User: The target is the arginine repressor C-terminal domain protein from Streptococcus sp. oral taxon 056: MKLAEHTILDVSFLGNMINLKLVPGSTAVIKRQIVEAFAEEIFSIIADDDSILLILKDEKNLQAILKVIKNW

The starting antibody Fv, numbered sequentially along each chain, is: VH: QVQLQQSGPEDVKPGASVKISCKASGYTSPSTVPSWNWVKQSPGKGLEWLAHISEEGFTNYNPSLKSRATLTVDKSSSTVYLELRSLTSEDSSVYYCARVDFPFRGPPKYYWGQGTTVTVSS VL: DIVMTQTPSSLPVSLGDQASISCRSSQSLLSSLGNNALEWYLQKPGQSPKLLIYKASNRASGVPDRFSGSGSGTDFTLKISRVEAEDLGIYYCFQFLQKPLTFGAGTKLELK

Backbone model:
């Protein structure tokens, strides 16, 4: 069941960065889950009203993390 | 279940300001994140989204407000405020508070206040 | 801005009729993850709006199954299989794909 898809509108990546576009006003709920799930893999996470930029410590983890997020 | 109670009707003159409140009561799951929205309904017209404020304090305003609006939230009282400045007769409307609670899993939950009538007349 | 165009503006019906309301968006509302950022609301006389349909086709909690939403991308339809008196009011479609968030102009469902 991909219920996070109610709030996630787009997922893209570049290098060790993942960019999420979200329903406006919903970023905090998704940001909280990202931090809970991937705390050890995250170098930095930046959010505004409708987007999250996730910067990973190691690019090799990107595809695995991306797959988890897309299946949320 | 969340209930939203808005402040009472306002009858004001052109050029004035008004500050409308919306207070939430009832149970909210700690795993959800609210977004507070304001929606305008002019007489004989439809709905217009005006603005929202997110849990983290991000605000976004419809450009139609022309920077005349400010949203604030008092988290200790679960109350959001919409201030509208430099009012004209075109601002005469019913103003709805709408709250969207975003869970991580499951659909968002939506709550609406009863509406606040603002009448701008000279 | 994404413009939401609803037709018709007024829909006279008899109780028991099927009703069909159209909403078209000026841009696709289909997210890259395959969900439409489209909702339907009903505002009954003297009441606040209430969510009927989310993600174009999913009924909100407590909404009767005589309501159904369909469509994708730019063309969306709300159908009521058998109109009841409690269904009368103004129906709005709403997009939340991009800011500013926008409603359609509304469709008034009313008795003939």
């Amino acid at each position: 069941m991909k219920l996070a898809e109610h709030t996630i509108l787009d997922v893209s990546f570049l290098g060790n960065m993942i960019n999420l576009k979200l329903v406006p006003g919903s970023t905090a709920v998704i940001k909280r889950q990202i931090v809970e799930a991937f705390a050890e893999e995250i170098f930095s996470i930046i959010a505004d009203d409708d987007s999250i930029l996730l910067i990973l410590k190691d690019e090799k983890n990107l595809q695995a993390i991306l797959k988890v997020i897309k299946n949320w | 279940q969340v209930q939203l109670q808005q402040s009472g009707p306002e009858d004001v003159k052109p050029g004035a300001s008004v500050k409308i409140s919306c207070k939430a009561s009832g149970y909210t799951s700690p795993s959800t994140v609210p977004s507070w929205n304001w929606v305008k309904q002019s007489p004989g017209k439809g709905l217009e989204w005006l603005a929202h404020i997110s849990e983290e304090g991000f605000t976004n305003y419809n450009p139609s407000l022309k920077s005349r609006a400010t949203l604030t939230v008092d988290k200790s009282s679960s109350t959001v405020y919409l201030e509208l400045r430099s009012l004209t007769s075109e601002d005469s409307s019913v103003y709805y508070c709408a709250r969207v609670d975003f869970p991580f899993r499951g659909p968002p939950k939506y709550y609406w206040g009863q509406g606040t009538t603002v009448t701008v007349s000279s | 801005d994404i413009v939401m165009t609803q037709t018709p503006s007024s829909l006279p019906v008899s109780l028991g009729d099927q009703a069909s309301i159209s909403c078209r968006s000026s841009q696709s509302l289909l997210s890259s993850l395959g969900n439409n950022a489209l909702e339907w609301y009903l505002q009954k006389p003297g009441q606040s709006p209430k969510l009927l349909i989310y993600k174009a086709s999913n009924r909100a909690s407590g909404v009767p199954d005589r309501f159904s939403g369909s469509g994708s991308g730019t063309d969306f339809t709300l159908k009521i299989s058998r109109v009841e008196a409690e269904d009368l009011g103004i129906y709005y479609c709403f997009q939340f794909l991009q800011k500013p968030l926008t409603f359609g102009a509304g469709t008034k469902l009313e008795l003939k």

Model: All structures and binding effects here, however plausible, are computed rather than measured.

User: Would the heavy T32G mutant lose grip on the target?

Model: No, its predicted grip stays about the same. The CDR-H1 threonine only grazes target R32, so little seems to be sacrificed when glycine makes no lasting contact. The starting design remains the reference, the best so far.

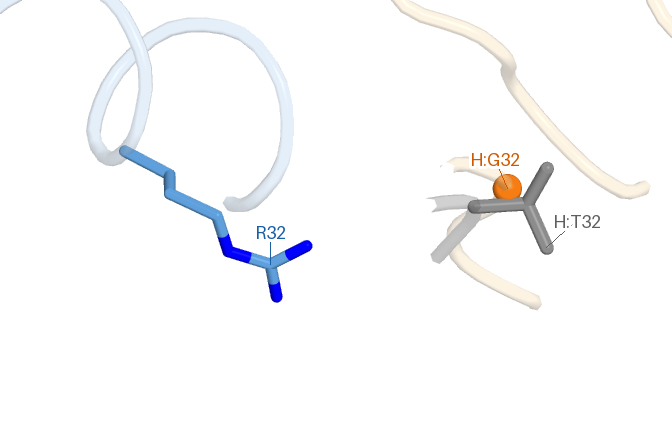
Heavy T32G near target R32, with the old side chain gray, the new one orange and target residues blue. Throughout, dashed lines are the polar contacts of just the one model drawn; the discussion ignores those that don't recur across predictions.

User: How would you characterise the impact of heavy N60R with heavy F102S on the bound state?

Model: The modelled bound state is destabilised, so neither is kept. In CDR-H2, arginine trades a hydrogen bond to target D49 for salt bridges with D48 and D49. In CDR-H3, phenylalanine covers target T7, V23, G25 and S26, whereas serine merely brushes S26 and V29. Losing the ring may outweigh the new charge pairs, but neither replacement is tested alone.

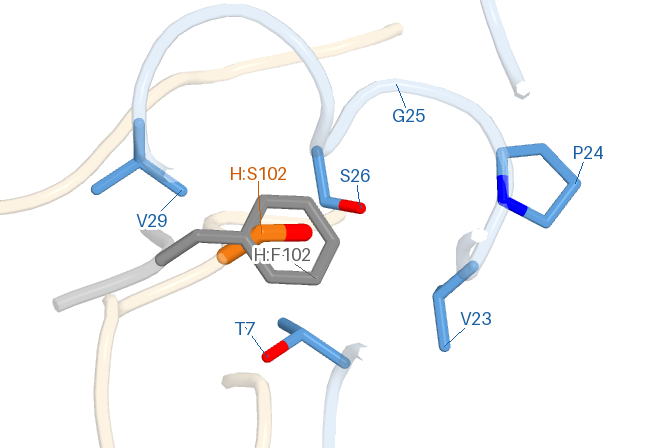
Heavy F102S among target T7, V23, P24, G25, S26 and V29.

User: Evaluate the effect of heavy H52F with heavy E56Q on affinity.

Model: No discernible effect is predicted, and the reference stands. Both sit in CDR-H2. Phenylalanine retains histidine's packing against target P24 and D49 but cannot hydrogen-bond to D49. Glutamine stays against target A28, exchanging a salt bridge with K31 for a hydrogen bond to T27.

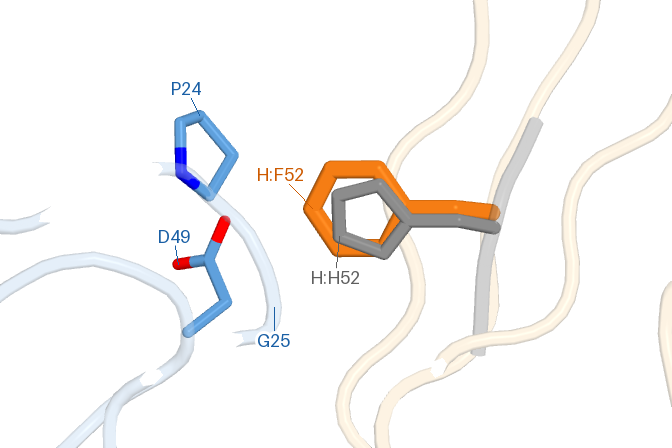
Heavy H52F beside target P24, G25 and D49.

User: Would heavy P103Y with light K99R loosen the grip?

Model: No, the computed grip is much the same, and neither carries forward. Proline and tyrosine in CDR-H3 both just skim target V29. In CDR-L3, arginine preserves the salt bridge to target D50 but loses lysine's bridge to D49 and its contact with P24. Heavy F104 gains packing against target L3 and V29, which may compensate.

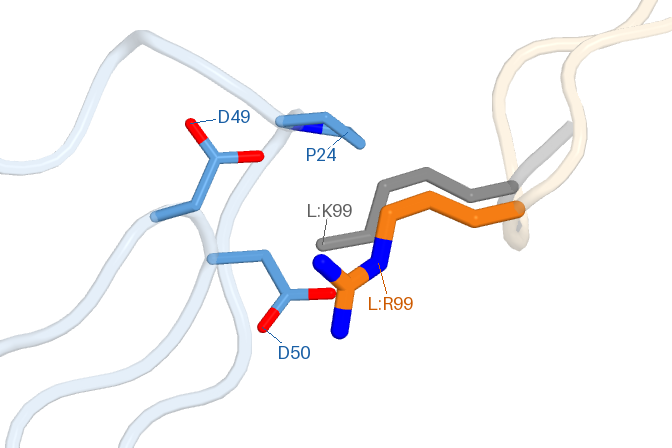
Light K99R with target P24, D49 and D50.

User: What do heavy S54R and light L33I together do to the bound state?

Model: It is predicted to be greatly destabilised, and both are dropped. In the reference, the CDR-H2 serine lies against target G25, and the CDR-L1 leucine against target I8 and V11. The mutant cannot be placed reliably, so its contacts offer no explanation. A long arginine might crowd the interface, or isoleucine's branching might fit poorly.

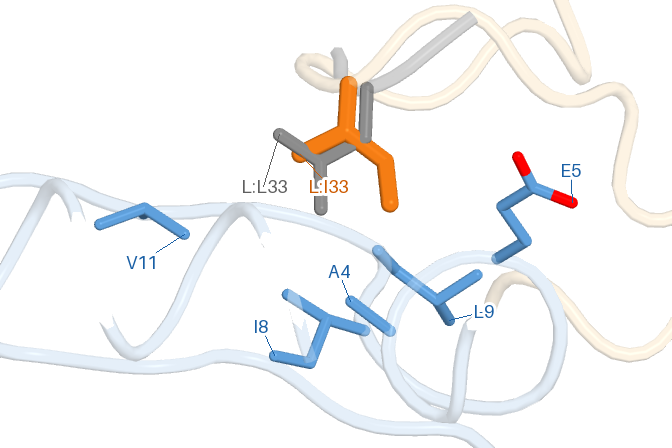
Light L33I with target A4, E5, I8, L9 and V11.

User: How does heavy S35V affect affinity?

Model: Predicted affinity hardly moves, leaving the reference in place. This CDR-H1 position meets target G25 with either side chain, so the hydroxyl appears dispensable. Heavy F102 loses its own contact with that glycine at no evident cost.

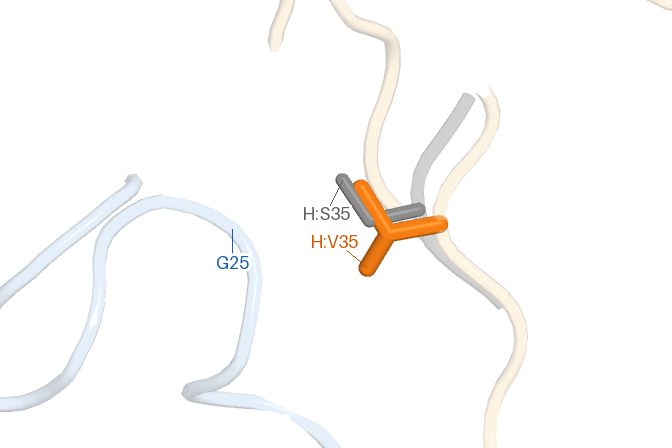
Heavy S35V next to target G25.

User: If the heavy V33S mutant were made, would it lose grip?

Model: No, its grip is expected to tighten, and it becomes the reference. Valine in CDR-H1 rests against target A28 and V29, while serine keeps only V29. However, heavy T32 gains a backbone hydrogen bond to target R32, and light L33 gains packing against target L9. The smaller residue may let the loop settle more favourably.

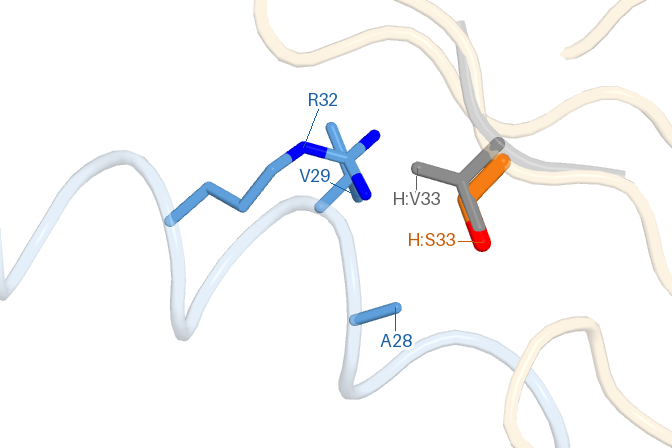
Heavy V33S with target A28, V29 and R32.

User: How would you describe the bound state after light Y54L?

Model: It is essentially unaltered in the prediction, so tyrosine stays. The framework ring leans on target H6, which leucine scarcely reaches, suggesting that this contact contributes little.

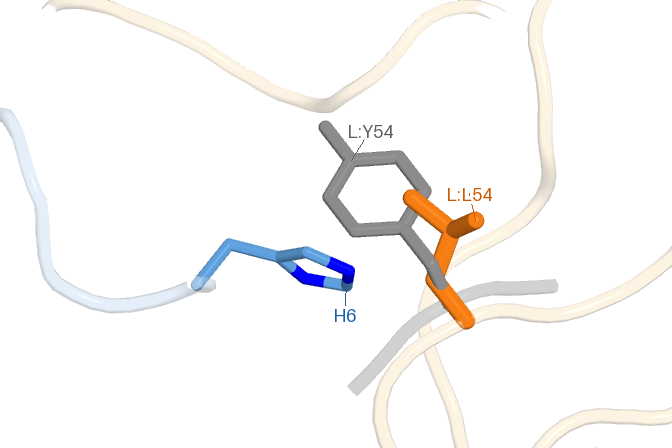
Light Y54L beside target H6.

User: Evaluate the effect of heavy P30V with light L101N on affinity.

Model: Predicted affinity decreases, and the pair is discarded. In CDR-H1, valine grazes target R32 just as proline does. In CDR-L3, leucine sits against target P24, while polar asparagine finds no stable partner. The heavy N60 hydrogen bond to target D49 and the light K55 salt bridge to target E5 also disappear. Lost nonpolar packing is a plausible cause, though the two replacements cannot be separated.

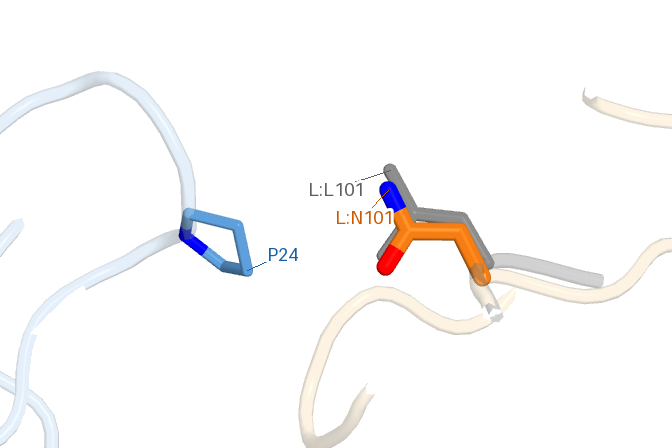
Light L101N near target P24.

User: Would a mutant with heavy S54D and light N35I lose grip?

Model: No, the modelled grip tightens, and both join heavy V33S in the reference. Aspartate in CDR-H2 meets target G25 as serine does. In CDR-L1, asparagine hardly reaches target E5, whereas isoleucine nestles against E5 and L9. Hydrogen bonds appear between the backbones of light L33 and target L9, from light K55 to target H6, and from the light L97 backbone to target K21. Meanwhile, light S32 loses contacts with target L9 and D10, and heavy N60 its bond to target D49. Better nonpolar coverage may help, but the gain belongs to the pair.

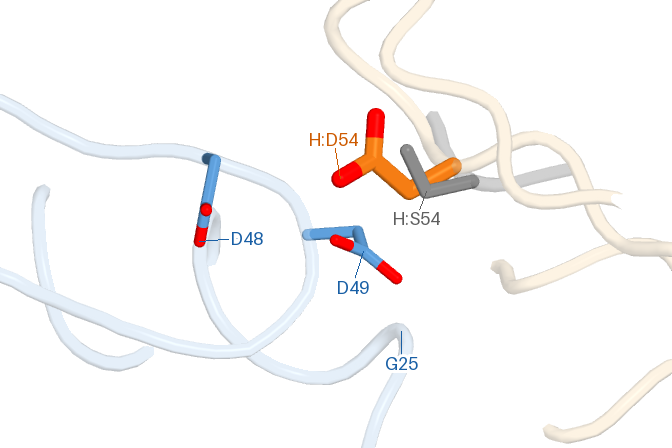
Heavy S54D with target G25, D48 and D49.

User: What is the impact of light A60Y on the bound state?

Model: The computed bound state is practically unaltered, and alanine is retained. Neither residue at this CDR-L2 position holds any lasting contact with the target.

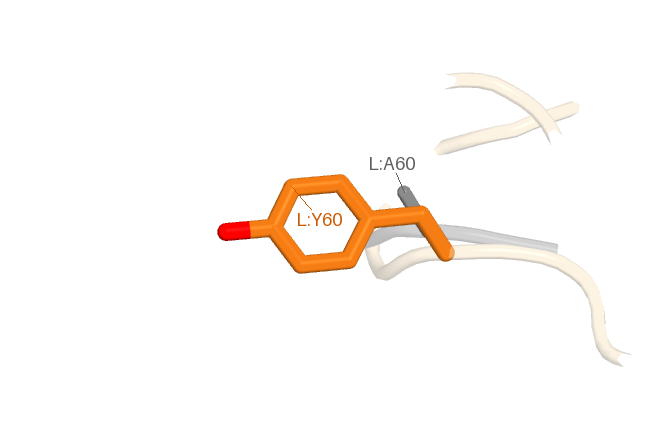
Light A60Y, with no target residue close enough to be drawn.

User: Assess the effect of light Y54F on affinity.

Model: No clear change is predicted, and the reference holds. Removing the hydroxyl leaves only a glancing contact with target H6. As with leucine, this framework position seems tolerant.

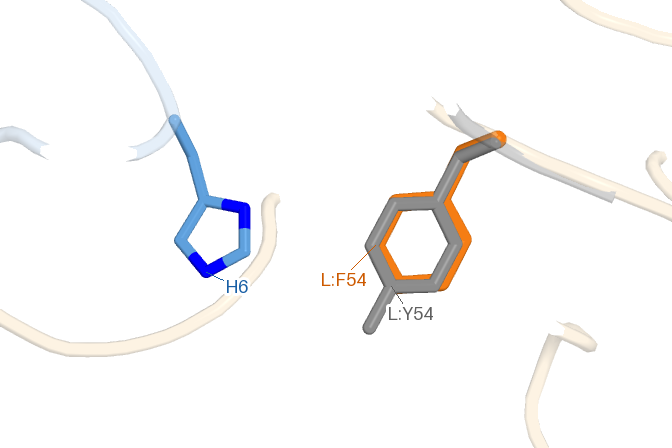
Light Y54F beside target H6.

User: Would heavy E55M with light S31A weaken the grip?

Model: Yes, the predicted grip loosens, so neither is adopted. Methionine in CDR-H2 still lies against target A28 but cannot form glutamate's salt bridge to R32. Alanine in CDR-L1 still touches target L9 but lacks the hydroxyl that bonds to its backbone. Heavy T32 also loses its bond to target R32, although new hydrogen bonds form to target V29 and D10. The lost polar interactions probably matter, in unknown shares.

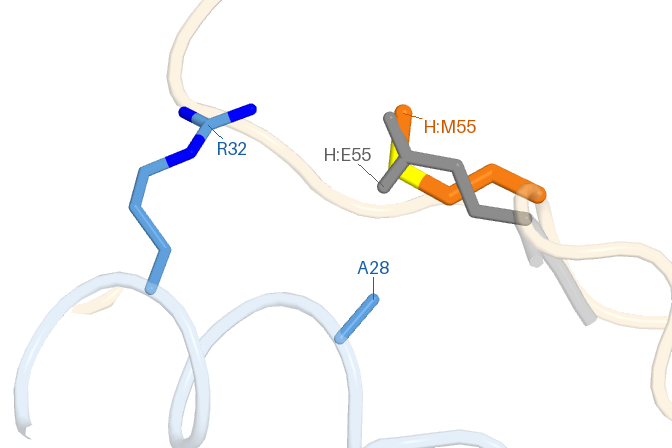
Heavy E55M with target A28 and R32.

User: How does the bound state respond to light F96Y?

Model: It is modelled as about equally stable, so phenylalanine stays. Either CDR-L3 ring rests on target V23, and the added hydroxyl gains no partner on the target.

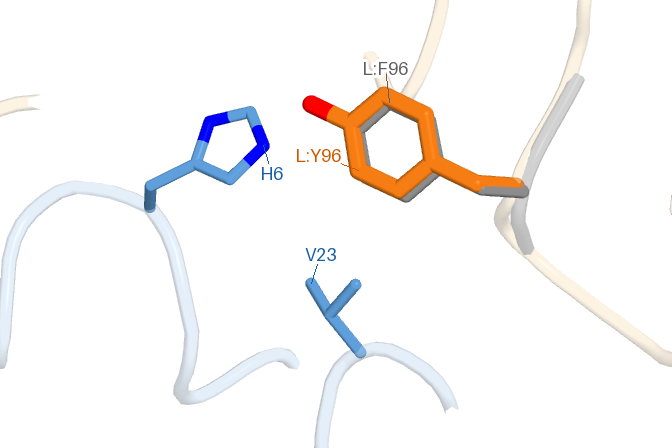
Light F96Y near target H6 and V23.

User: Evaluate the effect of heavy E56D with heavy N60S on affinity.

Model: Predicted affinity increases, and both CDR-H2 replacements enter the reference. The shorter aspartate gives up packing against target A28 and the salt bridge to K31, only brushing them. Serine hydrogen-bonds to target D49, which asparagine by now scarcely touches. Light K55 loses its hydrogen bond to target H6. The restored bond to target D49 may help, but the contacts do not fully explain the gain.

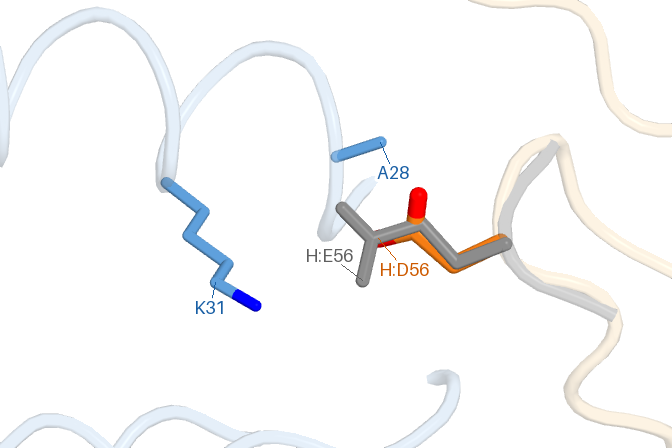
Heavy E56D with target A28 and K31.

User: Which design is best overall?

Model: The one carrying heavy V33S, S54D, E56D and N60S with light N35I: VH: QVQLQQSGPEDVKPGASVKISCKASGYTSPSTSPSWNWVKQSPGKGLEWLAHIDEDGFTSYNPSLKSRATLTVDKSSSTVYLELRSLTSEDSSVYYCARVDFPFRGPPKYYWGQGTTVTVSS VL: DIVMTQTPSSLPVSLGDQASISCRSSQSLLSSLGINALEWYLQKPGQSPKLLIYKASNRASGVPDRFSGSGSGTDFTLKISRVEAEDLGIYYCFQFLQKPLTFGAGTKLELK

It is predicted to bind far better than the start, with a confidently modelled interface.

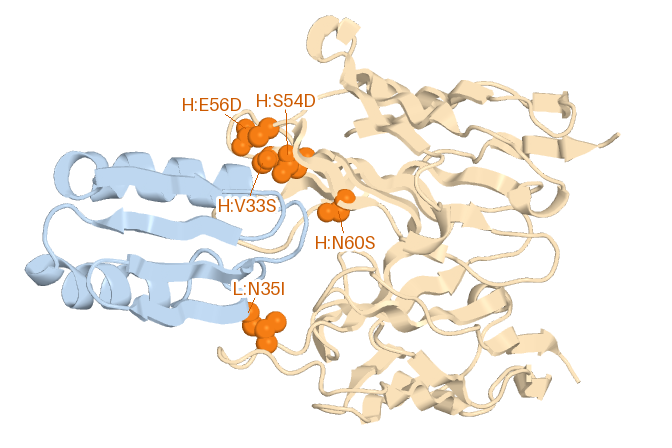
The final complex, with the target pale blue, the binder pale orange and side chains that differ from the start as orange spheres.

User: What does this target want from a binder?

Model: The predictions favour nonpolar packing supported by well-placed polar contacts. Aromatic heavy F102 covers target T7, V23, G25 and S26, while heavy F104 reaches target L3, I30 and W72. Light F96 and L101 meet target V23 and P24, and aliphatic light L33 and I35 line the target stretch from E5 to D10.

Around these, the favoured design pairs acidic heavy E55 with target R32, the light S31 hydroxyl with the target L9 backbone, heavy S60 with target D49, and basic light K99 with target D49 and D50. Serine is preferred to valine at heavy 33, the only gain traced to a single replacement. The aspartates at heavy 54 and 56 are supported only as parts of pairs.

The predictions argue against shrinking heavy F102, making light L101 polar, stripping the polar groups from heavy E55 and light S31, and especially combining heavy S54R with light L33I, though each warning comes from a double mutant. Extra salt bridges are no guarantee of better predicted binding, and the one to target K31 appears expendable.